# Side chains at the interface of a minibinder and a single-stranded DNA-binding protein

Target, the single-stranded DNA-binding protein of Bdellovibrionales bacterium GWA2_49_15: MQSKVNHILVHGHLGQNPDLRYTKKQEPVCVFSVAENIASEDGPVWHKIVVWGRQAEHCSVMLKKGSPVFVRGQKVIRSYVDKEGQQKGVEEIQAQLVGISIAS

Starting minibinder, 77 residues: MTWEDVLERIYEKMERIIRERGYGGREDELIKAIKKEFRFLGEDDDPEVQREMLKLTEEEKEEIAKAQVEEILKRNQ

In silico complex, binder last:
């Protein structure tokens, strides 16, 4: 089995409220951005996060703009064709885990 | 309990630990404590989340914990 997807871990804050939607097959999908501050960068690095399934519904209920989160997922490039007919790519993180730590 | 309530409880507990143990020299103990207590959306009812939680490496847990400590320390400034 071939895989070129690398796991990535992102920690930051949501840029906007989560946007929960359902596909034609009625699968939940939730999209939001996360601003990550990296010391070597001028300003925050923005990540597009995509969450599927039951976890997507949890995100839409539990998170809001400004929520601190971490995300473990797979960075992928999603292709589309723009208005001029050219193929373009958008980087997304397909989330596996969204959460925070809780000390006992 | 809302996510905001959970976050506030976590931050209050960590802020207390920092005050009781002192700021300097205790960051590594705080990181160790935090990396044992991760919570994820869906952890109670989503088998895919539960499986992915088992795949976290110790290095990833330390990275998450360090980021959380940095967030807590910024709130105390």
């Amino acid at each position: 089995m071939q895989s070129k997807v690398n796991h990535i871990l992102v920690h930051g804050h949501l840029g906007q409220n989560p946007d929960l939607r359902y596909t034609k097959k009625q699968e939940p999908v939730c999209v939001f951005s996360v601003a990550e501050n990296i010391a070597s960068e001028d300003g925050p690095v923005w990540h597009k996060i995509v969450v599927w399934g039951r976890q997507a519904e949890h995100c839409s209920v539990m998170l809001k703009k400004g929520s601190p989160v971490f995300v473990r997922g797979q960075k992928v490039i999603r292709s589309y064709v723009d208005k001029e007919g050219q193929q373009k790519g958008v980087e997304e993180i397909q989330a596996q885990l969204v959460g925070i730590s809780i000390a006992s | 309990m809302t996510w905001e309530d959970v976050l506030e409880r976590i931050y209050e507990k960590m802020e207390r630990i920092i005050r009781e143990r002192g700021y300097g020299g205790r960051e590594d103990e705080l990181i160790k404590a935090i990396k044992k207590e991760f919570r994820f959306l869906g952890e109670d009812d989503d088998p895919e989340v539960q499986r992915e939680m088992l795949k976290l490496t110790e290095e990833e847990k330390e990275e998450i914990a360090k980021a959380q400590v940095e967030e807590i320390l910024k709130r105390n400034q």

The site spans the target's strands, including Phe70 and Gln96 to Ser101, the tail that follows, and a helix carrying Arg54, Gln55 and His58. The binder meets it with four helices, a short strand and connecting loops. Every structure and binding outcome here is computed, not measured.

Each mutant is compared with the parent, the best design so far. Residues belong to the binder unless marked as the target's.

## The strand and surrounding helices

What do Ile10→Val in helix 1 and Asp45→Glu in a loop do together?

Prediction: The mutant ranks about the same, and the parent stays. Val10 keeps target Ile102 but loses target Ser101, while Glu45 gives up hydrogen bonds to target Arg54 and His58. These contacts appear dispensable here.

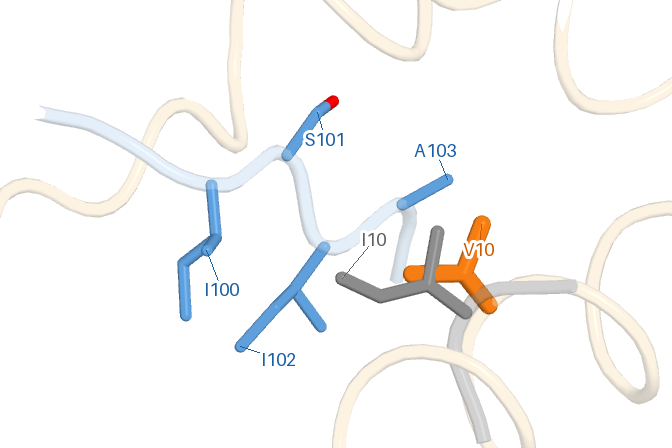
Ile10→Val near target Ile100 to Ala103, with the old side chain gray, the new one orange and target residues blue. Each close-up shows one of several predicted models, with close polar atoms joined by dashes; only those that persist from model to model count as bonds in the text.

What follows from Phe38→Met in the strand?

Prediction: This mutant is predicted to bind far more tightly and becomes the parent. Phe38 lies against target Ser101, whereas Met38 reaches target Phe70. Arg39 and Leu41 gain contact with target Ile100 as Trp3 loses it. Flexible methionine may fit against the aromatic ring and let the strand settle.

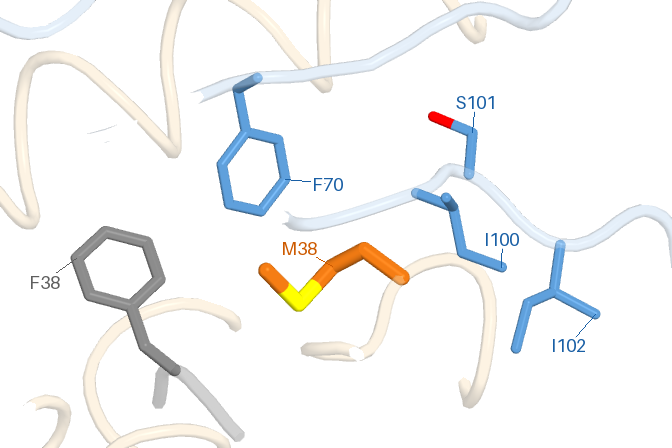
Phe38→Met near target Phe70 and Ser101, with the old binder laid onto the new pose.

And Met38→Ile at the same position?

Prediction: It ranks worse, so Met38 stays. Ile38 finds no steady partner, the pose shifts, and Glu37 loses its backbone hydrogen bond to target Ile102. All three residues tried are hydrophobic, so methionine's advantage probably lies in its slender, unbranched shape.

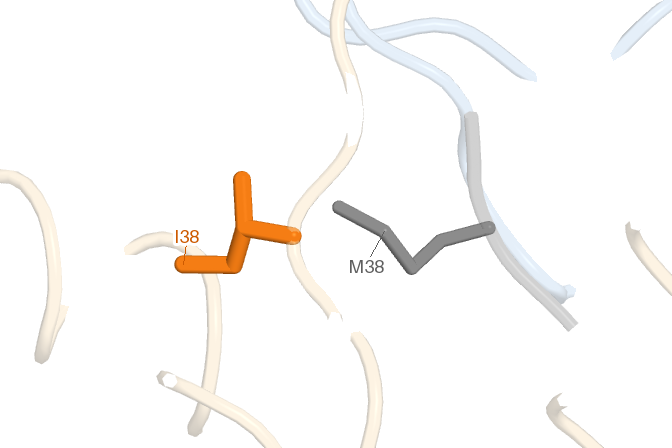
Met38→Ile, with the old binder laid onto the new pose and no target residue near enough to draw.

How does Glu37→Asn in helix 2 fare with Met53→Phe in helix 3?

Prediction: The pair is expected to bind more weakly and is dropped. Asn37 still touches target Ile102 but lacks the backbone hydrogen bond, and Phe53 only grazes target Leu97, where methionine rests. Either replacement could be responsible.

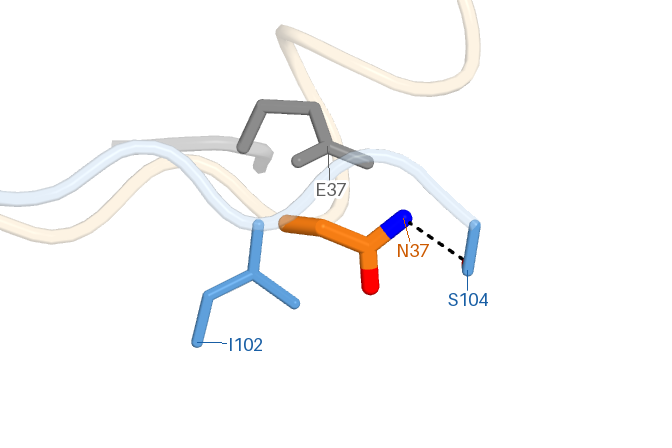
Glu37→Asn near target Ile102 and Ser104, with the old binder laid onto the new pose.

What about Glu63→Ala in helix 4?

Prediction: The ranking holds level, and the parent stays. Alanine all but loses glutamate's contact with target Leu9, suggesting that it contributes little. Meanwhile, Gln68 moves from target Phe70 to target Ser101.

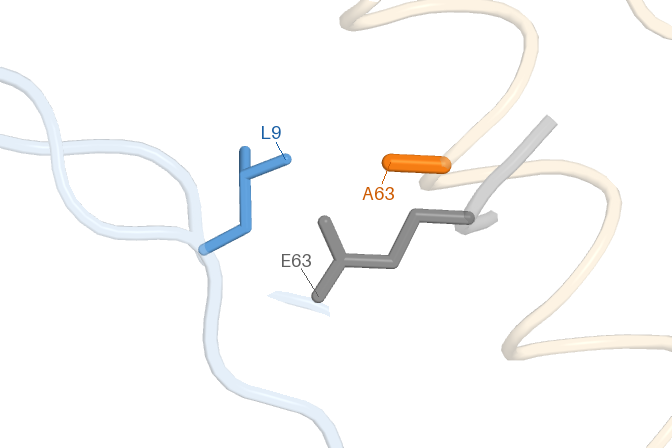
Glu63→Ala beside target Leu9.

Where do Ile34→Ala in helix 2 and Val49→Thr in helix 3 lead?

Prediction: The mutant ranks better, and both replacements carry forward. Position 34 has no steady target contact before or after. Threonine, similar to valine in size, adds a hydroxyl, and a simple contact with target Gln55 becomes a hydrogen bond. Asp45 also gains a salt bridge to target Arg54. A closer polar match may help, but neither replacement is tested alone.

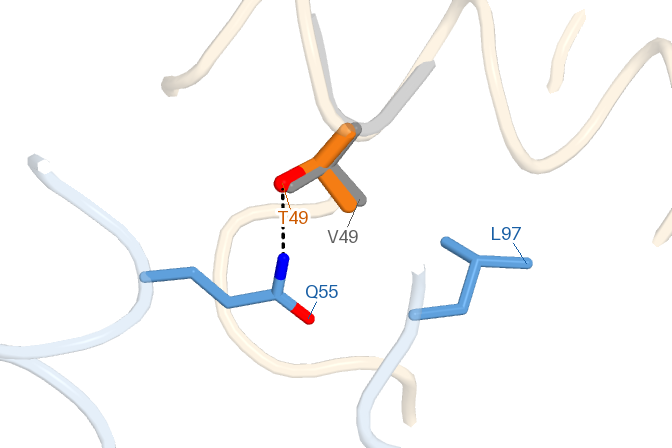
Val49→Thr near target Gln55 and Leu97.

What happens with Arg39→Asn in the strand and Gln68→Tyr in helix 4?

Prediction: This mutant ranks far worse and is set aside. In the parent, Arg39 pairs its backbone with target Ile100, and Gln68 hydrogen-bonds to target Ser101. The mutant cannot be placed reliably, so its contacts are unknown and the two effects cannot be separated.

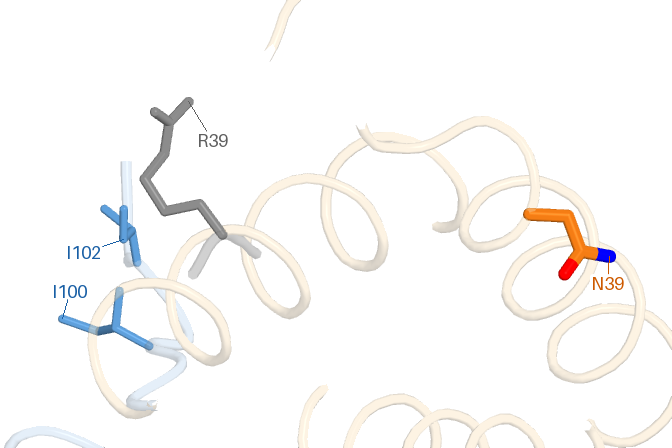
Arg39→Asn near target Ile100 and Ile102, with the mutant laid onto the parent's pose.

## The loop after the strand, and helices 2 and 3

How does the interface respond to Leu41→Phe in the loop?

Prediction: Binding is modelled as weaker, so Leu41 remains. Both residues sit against target His58, Cys59, Met62, Leu63 and Val98, but phenylalanine misses target Ile100. Glu37 and Glu71 also lose hydrogen bonds to target Ser104 and His11, respectively. The ring may be too bulky for this largely hydrophobic pocket.

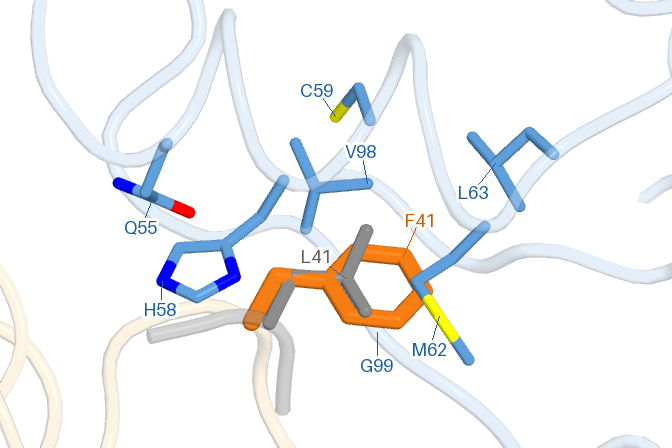
Leu41→Phe among target His58, Cys59, Met62, Leu63 and Val98.

What does Glu52→Gly do in helix 3?

Prediction: The rank is essentially unchanged, and Glu52 stays. Glycine has little of glutamate's contact with target Gln96 and Leu97. A new salt bridge between Glu43 and target Arg54 may compensate.

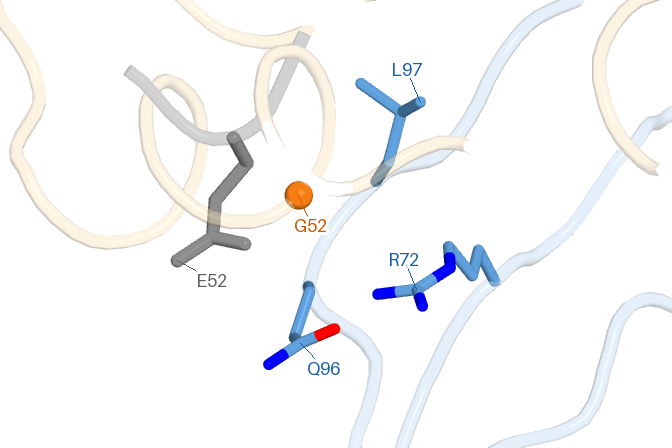
Glu52→Gly near target Arg72, Gln96 and Leu97.

And Ala33→Lys in helix 2?

Prediction: The mutant is expected to bind more tightly and takes over as parent. Neither residue steadily touches the target, and Leu41 loses its packing against target Val98. The contacts do not explain this gain.

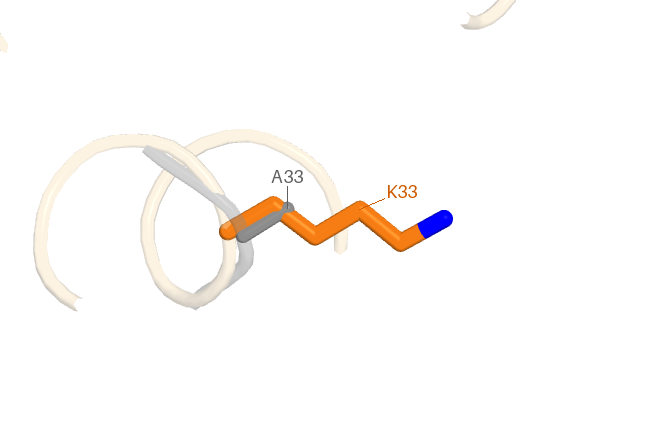
Ala33→Lys, with no target residue near enough to draw.

## Along helix 4

What comes of Gln68→Phe?

Prediction: It is predicted to bind far more weakly, and Gln68 is retained. The ring touches target Ser101 but cannot reproduce glutamine's hydrogen bond. The pose shifts, and Glu71 loses target His11. Together with the earlier tyrosine mutant, this suggests that a slim polar side chain suits the position better than an aromatic one.

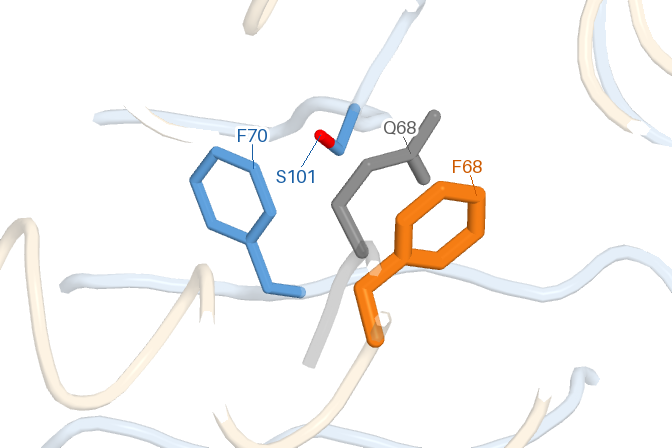
Gln68→Phe near target Phe70 and Ser101.

How about Glu71→Ile, one turn along?

Prediction: The two designs rank alike, so the parent stays. Hydrogen bonds to target His11 and His13 disappear, while isoleucine keeps target Pro68 and Ser101 and adds target Phe70. That hydrophobic contact, with a new hydrogen bond from Arg75 to the backbone of target Ser101, may balance the loss.

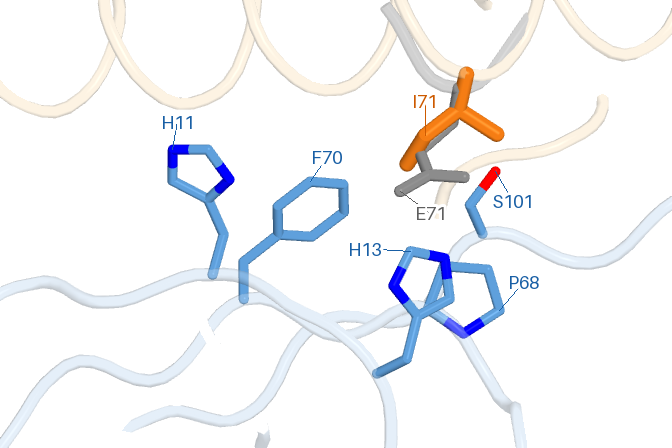
Glu71→Ile among target His11, His13, Pro68, Phe70 and Ser101.

What of the neighbouring Glu70→Leu?

Prediction: No clear change results, and Glu70 remains. Both side chains merely brush target His11, probably too lightly for their chemistry to matter.

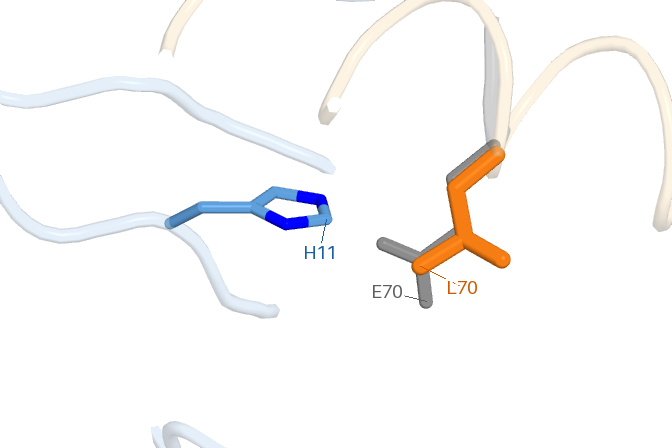
Glu70→Leu beside target His11.

## Helix 3, the strand and the loop between them

Where does Met53→Leu leave the design?

Prediction: It ranks level with the parent, which stays. Leucine rests on target Leu97 as methionine does, so either aliphatic side chain seems adequate.

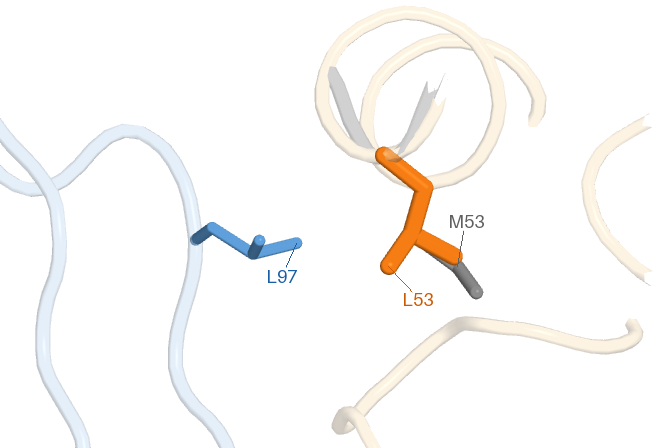
Met53→Leu beside target Leu97.

What does the charge reversal Arg39→Glu bring?

Prediction: Modelled binding is about the same, and Arg39 is kept. The hydrogen bond to target Ile100 survives. It joins the two backbones, which plausibly explains the indifference to charge. This tolerance also hints that Tyr68 causes the earlier paired loss, though Asn39 is never tested alone.

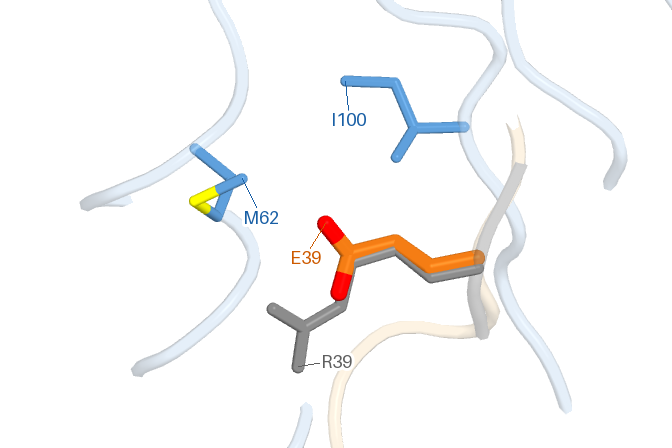
Arg39→Glu near target Met62 and Ile100.

How does Gly42→Thr in the loop compare?

Prediction: The mutant ranks much like the parent and is not adopted. Glycine scarcely reaches target His58, whereas threonine meets target Arg54, Gln55 and His58. However, Asp45 loses its hydrogen bond to that histidine and Asp46 its contact with that arginine, so gains and losses may cancel.

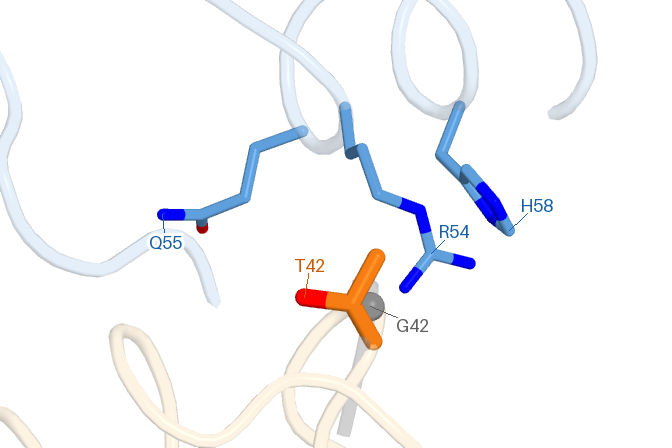
Gly42→Thr near target Arg54, Gln55 and His58.

## The whole interface

The best design carries Ala33→Lys, Ile34→Ala, Phe38→Met and Val49→Thr. It ranks far better than the start, and its interface is predicted with confidence.

Final sequence: MTWEDVLERIYEKMERIIRERGYGGREDELIKKAKKEMRFLGEDDDPETQREMLKLTEEEKEEIAKAQVEEILKRNQ

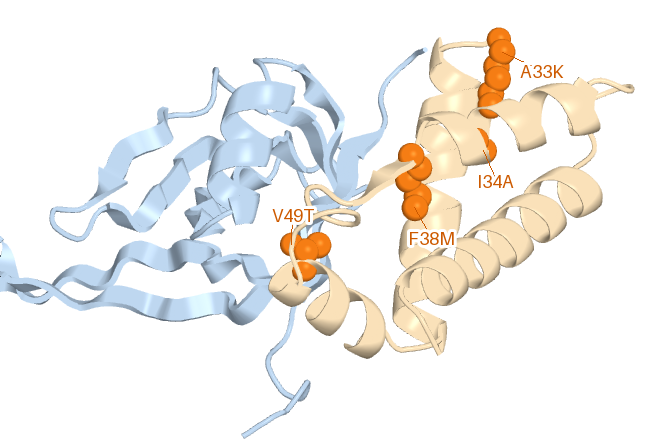
The final complex, with the target pale blue, the binder pale orange and side chains that differ from the start as orange spheres.

The predictions favor a binder whose backbone at positions 37, 39 and 41 pairs with target Ile102, Ile100 and Val98. Along that stretch, they prefer flexible methionine at 38 against target Phe70 and leucine at 41 in the pocket beside the target's helix. Around it, they favor glutamine at 68 bonding to target Ser101 and accept methionine or leucine at 53 against target Leu97. Threonine at 49, bonding to target Gln55, is favored in combination with alanine at 34, and lysine at 33 helps for no evident reason.

Positions 42, 52, 63, 70 and 71 tolerate the replacements tried, and position 39 accepts either charge. The predictions argue against aromatic rings at 38, 41 and 68, isoleucine at 38, and changes that break the backbone pairing with target Ile102.